# Antibody Fv variants against an Anaeromyxobacter response regulator receiver protein

Target sequence: MQTAPPPPSVLLLAHPTPASEDLFADLARREDLCLLRVATAAAANRTIDEMPVALVVTCPEVPVAAVESVLSHLERARPGTPVLAVRPRQPPEPAGWGERGVAVLRLPLLAGVLSRSIDVVLGMKRLG

Starting Fv, numbered sequentially along its heavy (H:) and light (L:) chains: VH: QITLKESGPTLVKPTQTLTLTCTFSGFSLTTTLISVSWIRQPPGKALEWLASIFYNDNKAYNPSLKSRLTVTKDTSKNQVVLTMTNMDPVDTATYYCARARFFVLDYWGQGTLVTVSS VL: DIQMTQSPSSLSTSVGDRVTITCRASQDILIFLAWYQQKPGKAPKLLIYDTDKLQSGVASRFSGSGSGTDFTFTISSLQPEDVATYFCQQRYGPPFTFGQGTKLEIK

Co-folded model of the target and the binder:
């Protein structure tokens, strides 16, 4: 019986917009990830409760309050789960996100930056 | 106030094993995406990354030195320890520990000069 | 390994001048480049990460630009306290390599 580990689950918190689809087009082609997509912080938090999520990615249109809801939930339910937040140039995120396990990627993104950042973050997790 | 400080011997003989301790405060090595790295700088030369130890106890080593390096942590003491075997005069350098956040070395210790000579 | 080559190796200029230092990577590193300042006898200090992001508490006269293989670090108006050696570093992948440094002096 083959016992290869399942691909890591990446949870995408994104409003369903053409911009969010373009931003994640390269991710949709990856066979080494299990990509899960949700539209609200509440749905994200339910998914976090139901399965082991290796990484949460938030799209730029997601408001700070929704990101904060997911951060607070992860700290309670799944400590050690990183967040990769794709953010607009302005406004800045609240202070202290870096101390809470959030990496911020600022728009505009060059092609490949999101995918490479996911690889780097998941590489840290896979080594453990 | 995030601080890191390196401690250990300042003089070692060739072939001996160097053990350096990084003692830090103002952060925990259990925080997600946090790591501590060891970097060295020979006099007048470029910085060279040696090793990193991550919040989840994963480790990464410079491949050119991997067989000589071991990094460990004691989170209850806020310490990271670097061990480097078979020291040679070319390993004379200032050794730094630094915190990395998102793989960016944002706080550095003051460094300790280690001289390797007979 | 990704080699990082800085230019120039040293630079002597006047207070108030614009300073430009370049860093070239041996392969595409996207935006994953940082700039550090190291004053004599002191540890490096992070100034800029991810090409153009200013670290908290760093003066706005420091800036960075570039992508791919070619990166530029700029001091818009040199101040006396900026005498130091400046290093780039890539964080695209291990081993995380540094440039050889640029020594900046005031005439």
């Amino acid at each position: 019986m083959q016992t290869a580990p399942p691909p890591p689950s990446v949870l995408l918190l994104a409003h369903p917009t053409p911009a969010s689809e373009d931003l994640f087009a390269d991710l949709a082609r990856r066979e080494d990830l299990c990509l899960l997509r949700v539209a609200t912080a509440a749905a994200a938090n339910r998914t976090i409760d139901e399965m082991p999520v290796a990484l949460v990615v938030t799209c730029p249109e997601v408001p700070v309050a929704a990101v904060e809801s997911v951060l607070s939930h992860l700290e309670r339910a799944r400590p050690g789960t990183p967040v990769l937040a794709v953010r607009p140039r302005q406004p800045p995120e609240p202070a202290g996100w870096g101390e809470r396990g959030v990496a911020v990627l600022r728009l505009p993104l060059l092609a490949g930056v999101l995918s490479r950042s996911i690889d780097v973050v998941l590489g840290m997790k896979r080594l453990g | 106030q995030i601080t890191l400080k390196e401690s250990g011997p300042t003089l070692v003989k060739p072939t001996q094993t160097l053990t350096l301790t990084c003692t830090f405060s103002g952060f925990s090595l259990t925080t997600t995406l946090i790591s501590v790295s060891w970097i060295r700088q020979p006099p007048g030369k470029a910085l060279e990354w040696l090793a990193s130890i991550f919040y989840n106890d994963n480790k990464a080593y410079n491949p050119s030195l991997k067989s000589r390096l071991t990094v460990t942590k004691d989170t209850s003491k806020n310490q990271v320890v670097l061990t480097m075997t078979n020291m040679d005069p070319v390993d004379t350098a200032t050794y730094y520990c630094a915190r990395a956040r998102f793989f960016v070395l944002d706080y550095w210790g003051q460094g300790t000069l280690v001289t390797v000579s007979s | 390994d990704i080699q990082m080559t800085q230019s120039p190796s040293s630079l002597s200029t006047s207070v108030g001048d614009r300073v430009t230092i370049t860093c070239r990577a041996s392969q595409d590193i996207l935006i994953f480049l940082a700039w550090y300042q190291q004053k004599p006898g002191k540890a490096p200090k992070l100034l800029i990460y991810d090409t153009d992001k200013l670290q908290s508490g760093v003066a706005s006269r420091f800036s960075g630009s570039g992508s791919g293989t070619d990166f530029t670090f700029t001091i818009s108006s040199l101040q006396p306290e900026d005498v130091a050696t400046y290093f780039c570093q890539q964080r695209y992948g291990p081993p995380f390599t540094f440039g050889q440094g640029t020594k900046l002096e005031i005439k």

All structures were computed, and effects on binding were judged from those models rather than measured.

## L:Leu30→His

With L:Leu30→His, predicted binding was far weaker than for the starting Fv, which remained the template. This CDR-L1 leucine had rested against Val113 and Arg116 on a target helix. The more polar histidine may suit that surface poorly, but the mutant could not be placed reliably on the target, so its contacts are unknown.

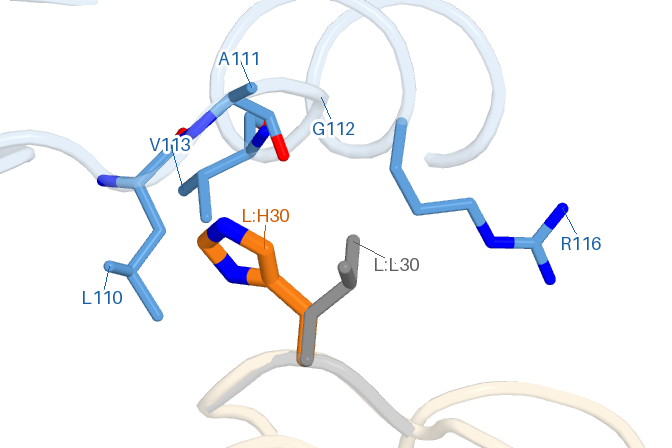
L:Leu30→His overlaid on the template's pose, with the old side chain gray, the new one orange and target residues, including Val113 and Arg116, blue. Here and below, any dashes link polar atoms that lie close in one sampled model; some don't hold up in repeat predictions, and the text doesn't count them.

## H:Phe103→Leu

H:Phe103→Leu ranked better and became the template. In CDR-H3, the phenylalanine had touched target Val120 and Met124. Leucine kept Val120, while neighboring H:Phe102 picked up Met124. A smaller hydrophobic residue may have let the loop settle more comfortably against the helix.

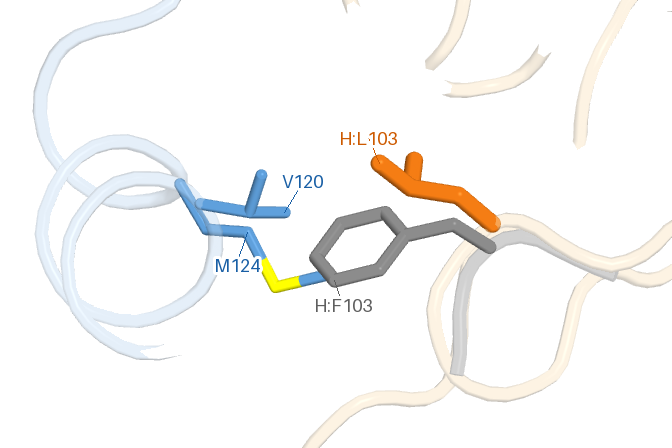
H:Phe103→Leu beside target Val120 and Met124.

## H:Arg101→Phe + L:Thr51→Ala

Together, H:Arg101→Phe + L:Thr51→Ala were predicted to boost binding, and both were carried forward. The CDR-H3 arginine had packed only against target Gly98, whereas phenylalanine also reached the strand residues Val102 and Ala103. Neither residue at L:51, in CDR-L2, made a lasting target contact.

H:Arg99 lost its salt bridge to target Glu99, and H:Phe102 lost Met124. The wider nonpolar contact plausibly outweighed these losses, although neither swap was tested alone.

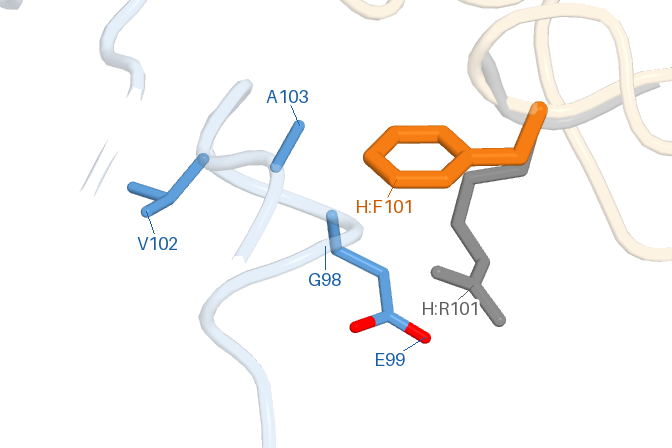
H:Arg101→Phe with target Gly98, Glu99, Val102 and Ala103.

## H:Asn58→Arg + L:Phe32→Tyr

The mutant H:Asn58→Arg + L:Phe32→Tyr ranked worse and was set aside. The CDR-H2 asparagine had hydrogen-bonded to the backbone of target Met124 and Lys125 and touched Leu127 and Gly128. Arginine still lay against the first two but bonded only to Lys125. H:Leu103 also lost a Met124 contact present in the current template.

In CDR-L1, tyrosine kept the packing on target Arg116 but traded that on Val113 for hydrogen bonds to Ser117 and the Val113 backbone. Either swap could have been responsible.

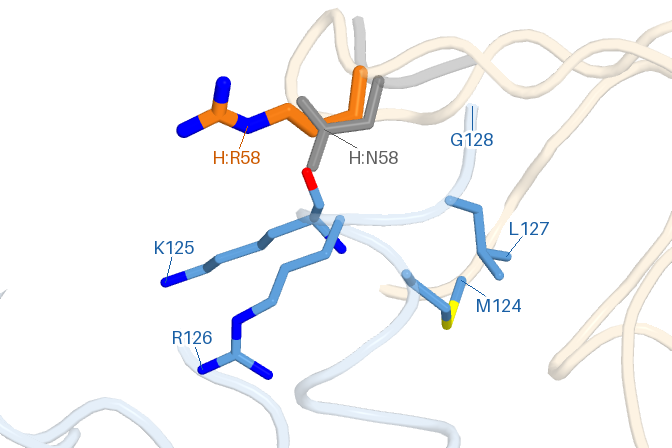
H:Asn58→Arg beside target Met124 through Gly128.

## H:Tyr55→Phe + L:Phe32→Asp

H:Tyr55→Phe + L:Phe32→Asp was predicted to be severely damaging, so the template stood. Aspartate formed a salt bridge with target Arg116 in place of the ring's packing on Val113 and Arg116. In CDR-H2, the tyrosine had grazed target Gly80, Pro82 and Met124, and phenylalanine grazed only Gly80.

Elsewhere, L:Pro94 gained target Leu127, but H:Asn56 lost its bond to the Met124 backbone and L:Leu30 lost Leu110. A charge pair may have been a poor substitute for aromatic packing, though the two swaps' effects cannot be separated.

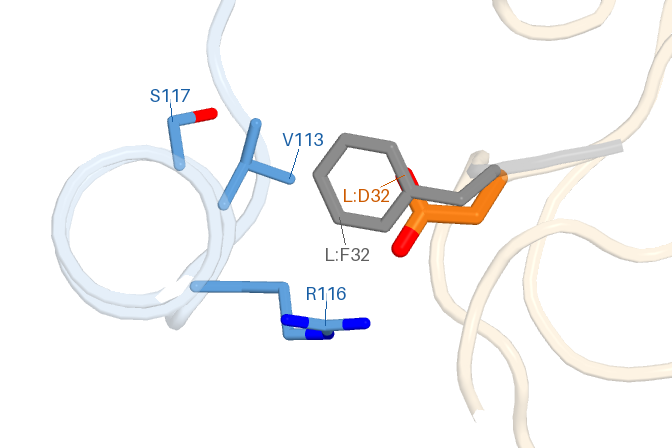
L:Phe32→Asp with target Val113, Arg116 and Ser117.

## L:Phe32→Leu

On its own, L:Phe32→Leu made predicted binding much weaker and was dropped. Where phenylalanine had covered target Val113 and Arg116, leucine only brushed Arg116, and L:Leu30 came away from Leu110 and Gly112. Hydrophobicity alone thus seemed insufficient: the ring's reach and flat face probably helped seat CDR-L1.

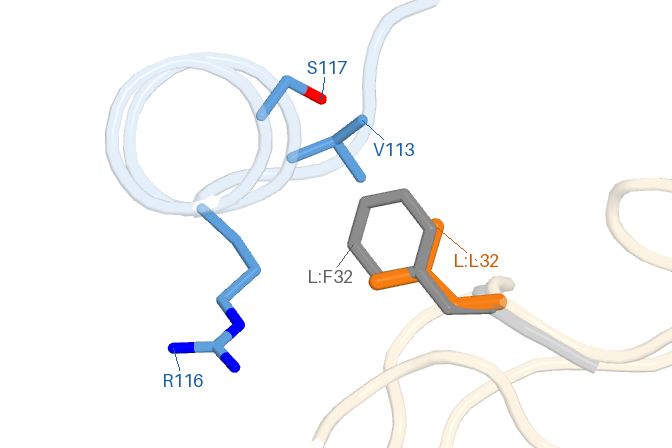
L:Phe32→Leu near target Val113, Arg116 and Ser117.

## H:Tyr55→Asn

H:Tyr55→Asn was predicted to diminish binding and was not kept. Tyrosine's glancing contacts with target Gly80, Pro82 and Met124 disappeared with the shorter asparagine. H:Phe101 also lost target Val102, and H:Leu103 lost Met124, suggesting that a peripheral ring can support packing elsewhere.

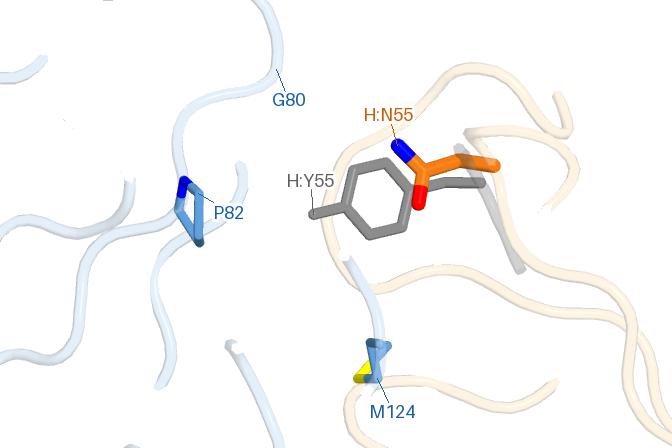
H:Tyr55→Asn with target Gly80, Pro82 and Met124.

## H:Asn58→Ser + L:Gly93→Asn

The pair H:Asn58→Ser + L:Gly93→Asn ranked about level with the template, which was retained. Serine gave up the hydrogen bonds to the backbone of target Met124 and Lys125 and merely skimmed those residues. In CDR-L3, asparagine hydrogen-bonded to target Arg116, which glycine had hardly reached. A loss and a gain may have cancelled, or both may have mattered little.

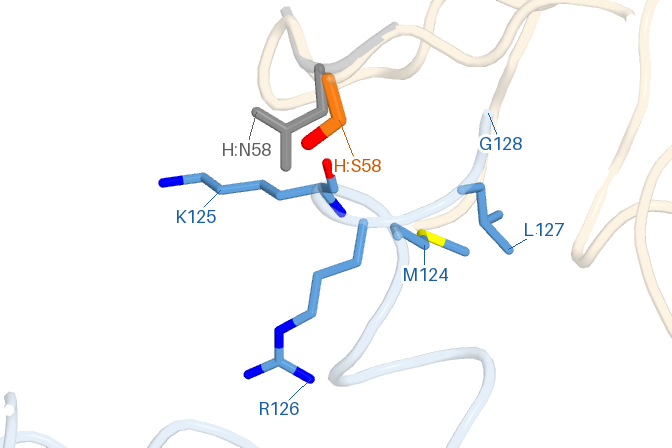
H:Asn58→Ser alongside target Met124 through Gly128.

## H:Asn58→Thr + L:Phe32→Tyr

Predicted binding was weaker for H:Asn58→Thr + L:Phe32→Tyr, and neither swap was adopted. Threonine kept the bond to the target's Met124 backbone and touched Met124 and Leu127, but lost Lys125 and Gly128. Tyrosine again replaced packing on target Val113 with hydrogen bonds to Val113 and Ser117.

Both mutants carrying L:Tyr32 ranked worse, perhaps because those bonds did not repay the cost of stripping water from the hydroxyl. Both also changed H:58, however, so the cause stayed open.

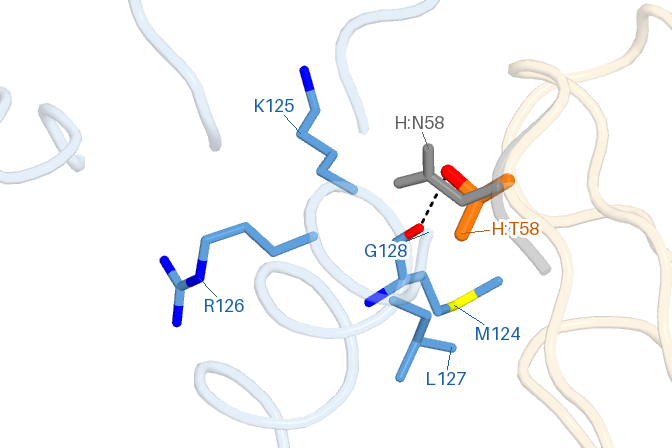
H:Asn58→Thr near target Met124 through Gly128.

## L:Lys53→Glu

L:Lys53→Glu was predicted to be advantageous and entered the template. The CDR-L2 lysine had lain against target Arg106, putting like charges close together. Glutamate instead formed a salt bridge with Arg89 in a target loop, and neighboring L:Asp52 gained one too. The charge reversal probably suited this basic patch by replacing repulsion with attraction.

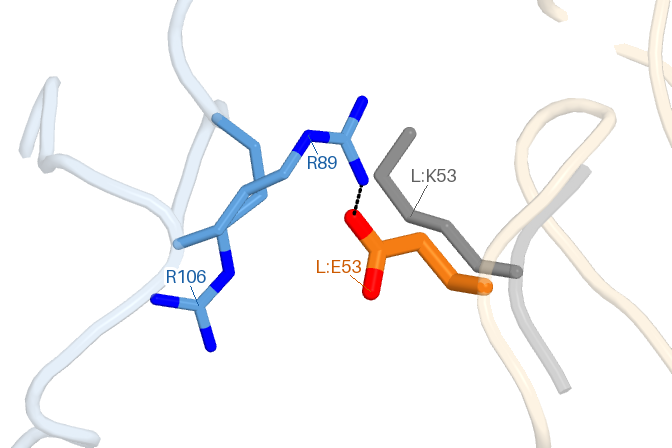
L:Lys53→Glu with target Arg89 and Arg106.

## H:Val104→Ile

H:Val104→Ile left predicted binding essentially unchanged and was not carried forward. Neither side chain at this CDR-H3 position held a steady target contact, so the added carbon presumably had little to act on.

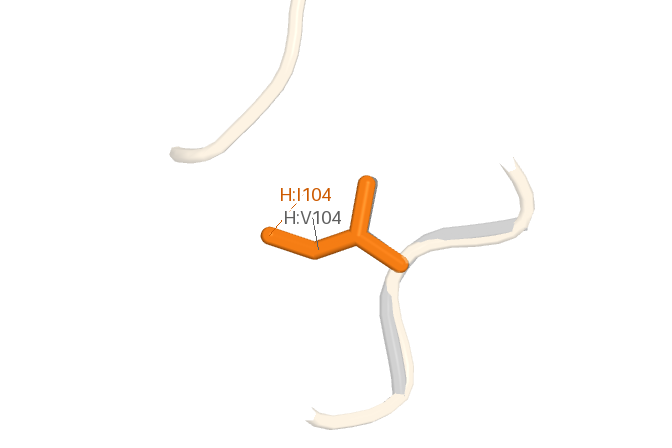
H:Val104→Ile, with no target residue close enough to be drawn.

## H:Ala60→Asp

The swap H:Ala60→Asp was predicted to be tolerated, without displacing the template. The CDR-H2 alanine had touched target Leu127, whereas aspartate made no lasting contact. H:Phe54 also lost Leu127, and H:Asn58 stopped packing against Met124. These contacts near the target's C-terminus may have contributed little.

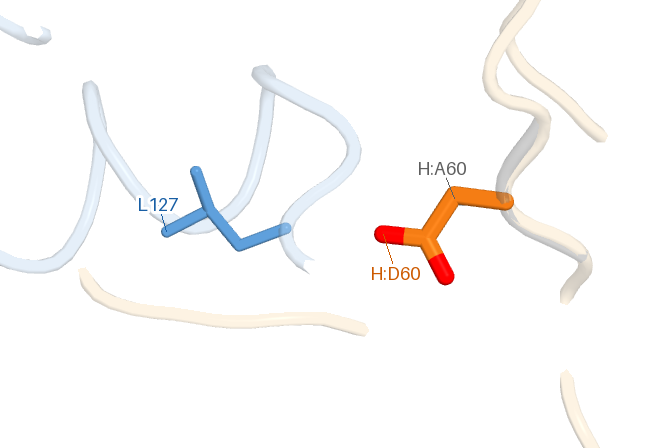
H:Ala60→Asp beside target Leu127.

## H:Phe54→Tyr

H:Phe54→Tyr ranked about the same, so the template kept phenylalanine. The CDR-H2 ring still met target Met124 but no longer Leu127, and H:Asn58 again lost its packing on Met124. Keeping an aromatic face against the methionine may have been enough.

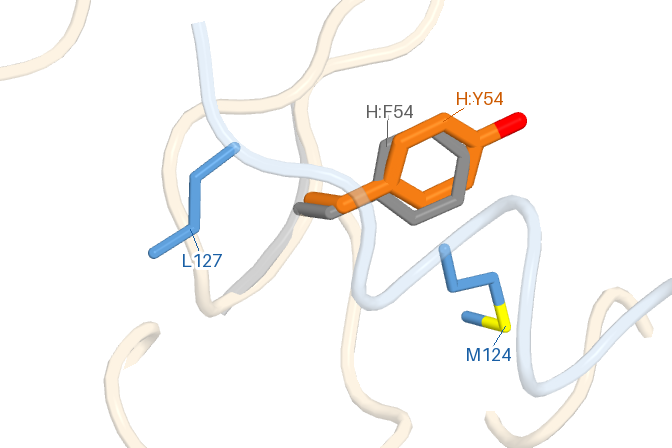
H:Phe54→Tyr with target Met124 and Leu127.

## H:Asn58→Leu + L:Leu30→Tyr

Combining H:Asn58→Leu + L:Leu30→Tyr was predicted to diminish binding, leaving the template unchanged. Leucine, whose side chain cannot hydrogen-bond, lost target Met124 and Lys125 and kept only Leu127. At L:30, tyrosine retained target Gly112 and Val113 and added Ala111, but lost Leu110 and Arg116. Either set of losses could account for the result.

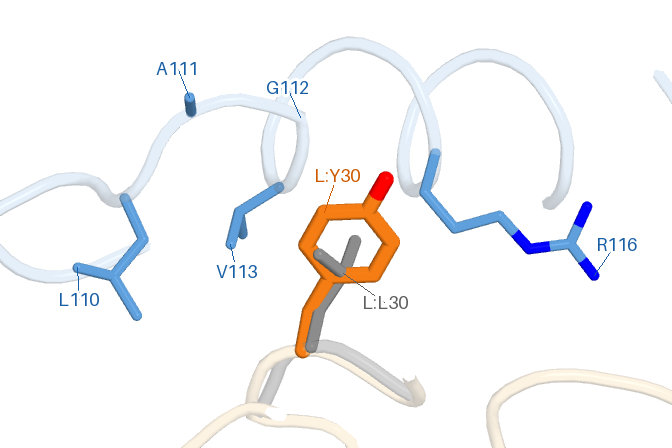
L:Leu30→Tyr near target Leu110 through Val113 and Arg116.

## H:Arg101→Phe + H:Phe103→Leu + L:Thr51→Ala + L:Lys53→Glu

The best design overall carried these four swaps. It ranked far better than the starting Fv, and its interface was modelled with confidence.

Final sequence: VH: QITLKESGPTLVKPTQTLTLTCTFSGFSLTTTLISVSWIRQPPGKALEWLASIFYNDNKAYNPSLKSRLTVTKDTSKNQVVLTMTNMDPVDTATYYCARAFFLVLDYWGQGTLVTVSS VL: DIQMTQSPSSLSTSVGDRVTITCRASQDILIFLAWYQQKPGKAPKLLIYDADELQSGVASRFSGSGSGTDFTFTISSLQPEDVATYFCQQRYGPPFTFGQGTKLEIK

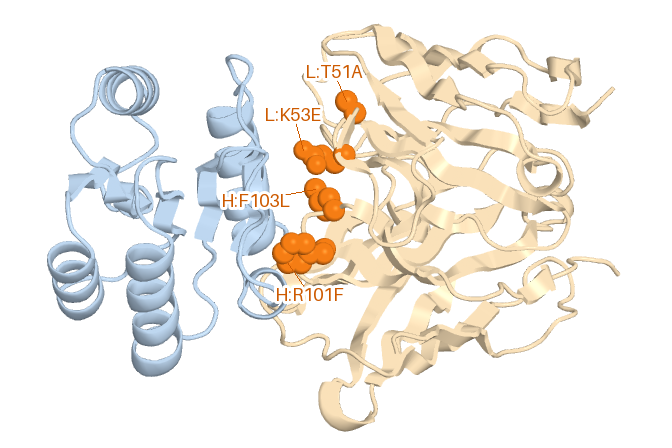
The whole final complex, with the target pale blue, the Fv pale orange and side chains that differ from the start as orange spheres.

## What the predictions favor

The predictions favor a hydrophobic CDR-H3, with H:Phe101 on target Gly98, Val102 and Ala103, H:Phe102 among Leu84, Ala103, Ser117, Val120 and Val121, and leucine rather than phenylalanine at H:103, against Val120 and Met124. On the light chain, they favor L:Leu30 and L:Phe32 over target Val113 and Arg116, and acidic residues at L:52 and L:53 facing Arg89.

Near target Met124, the models accept either phenylalanine or tyrosine at H:54 and prefer tyrosine to asparagine at H:55. H:Asn56 and H:Asn58 supply hydrogen bonds to the target backbone, though neither was changed in isolation. Packing on target Leu127 appears less important.

The clearest swaps to avoid are histidine at L:30 and leucine at L:32. Tyrosine or aspartate at L:32 is also suspect: although tested only in pairs, both added polar contacts in mutants whose predicted binding was weaker.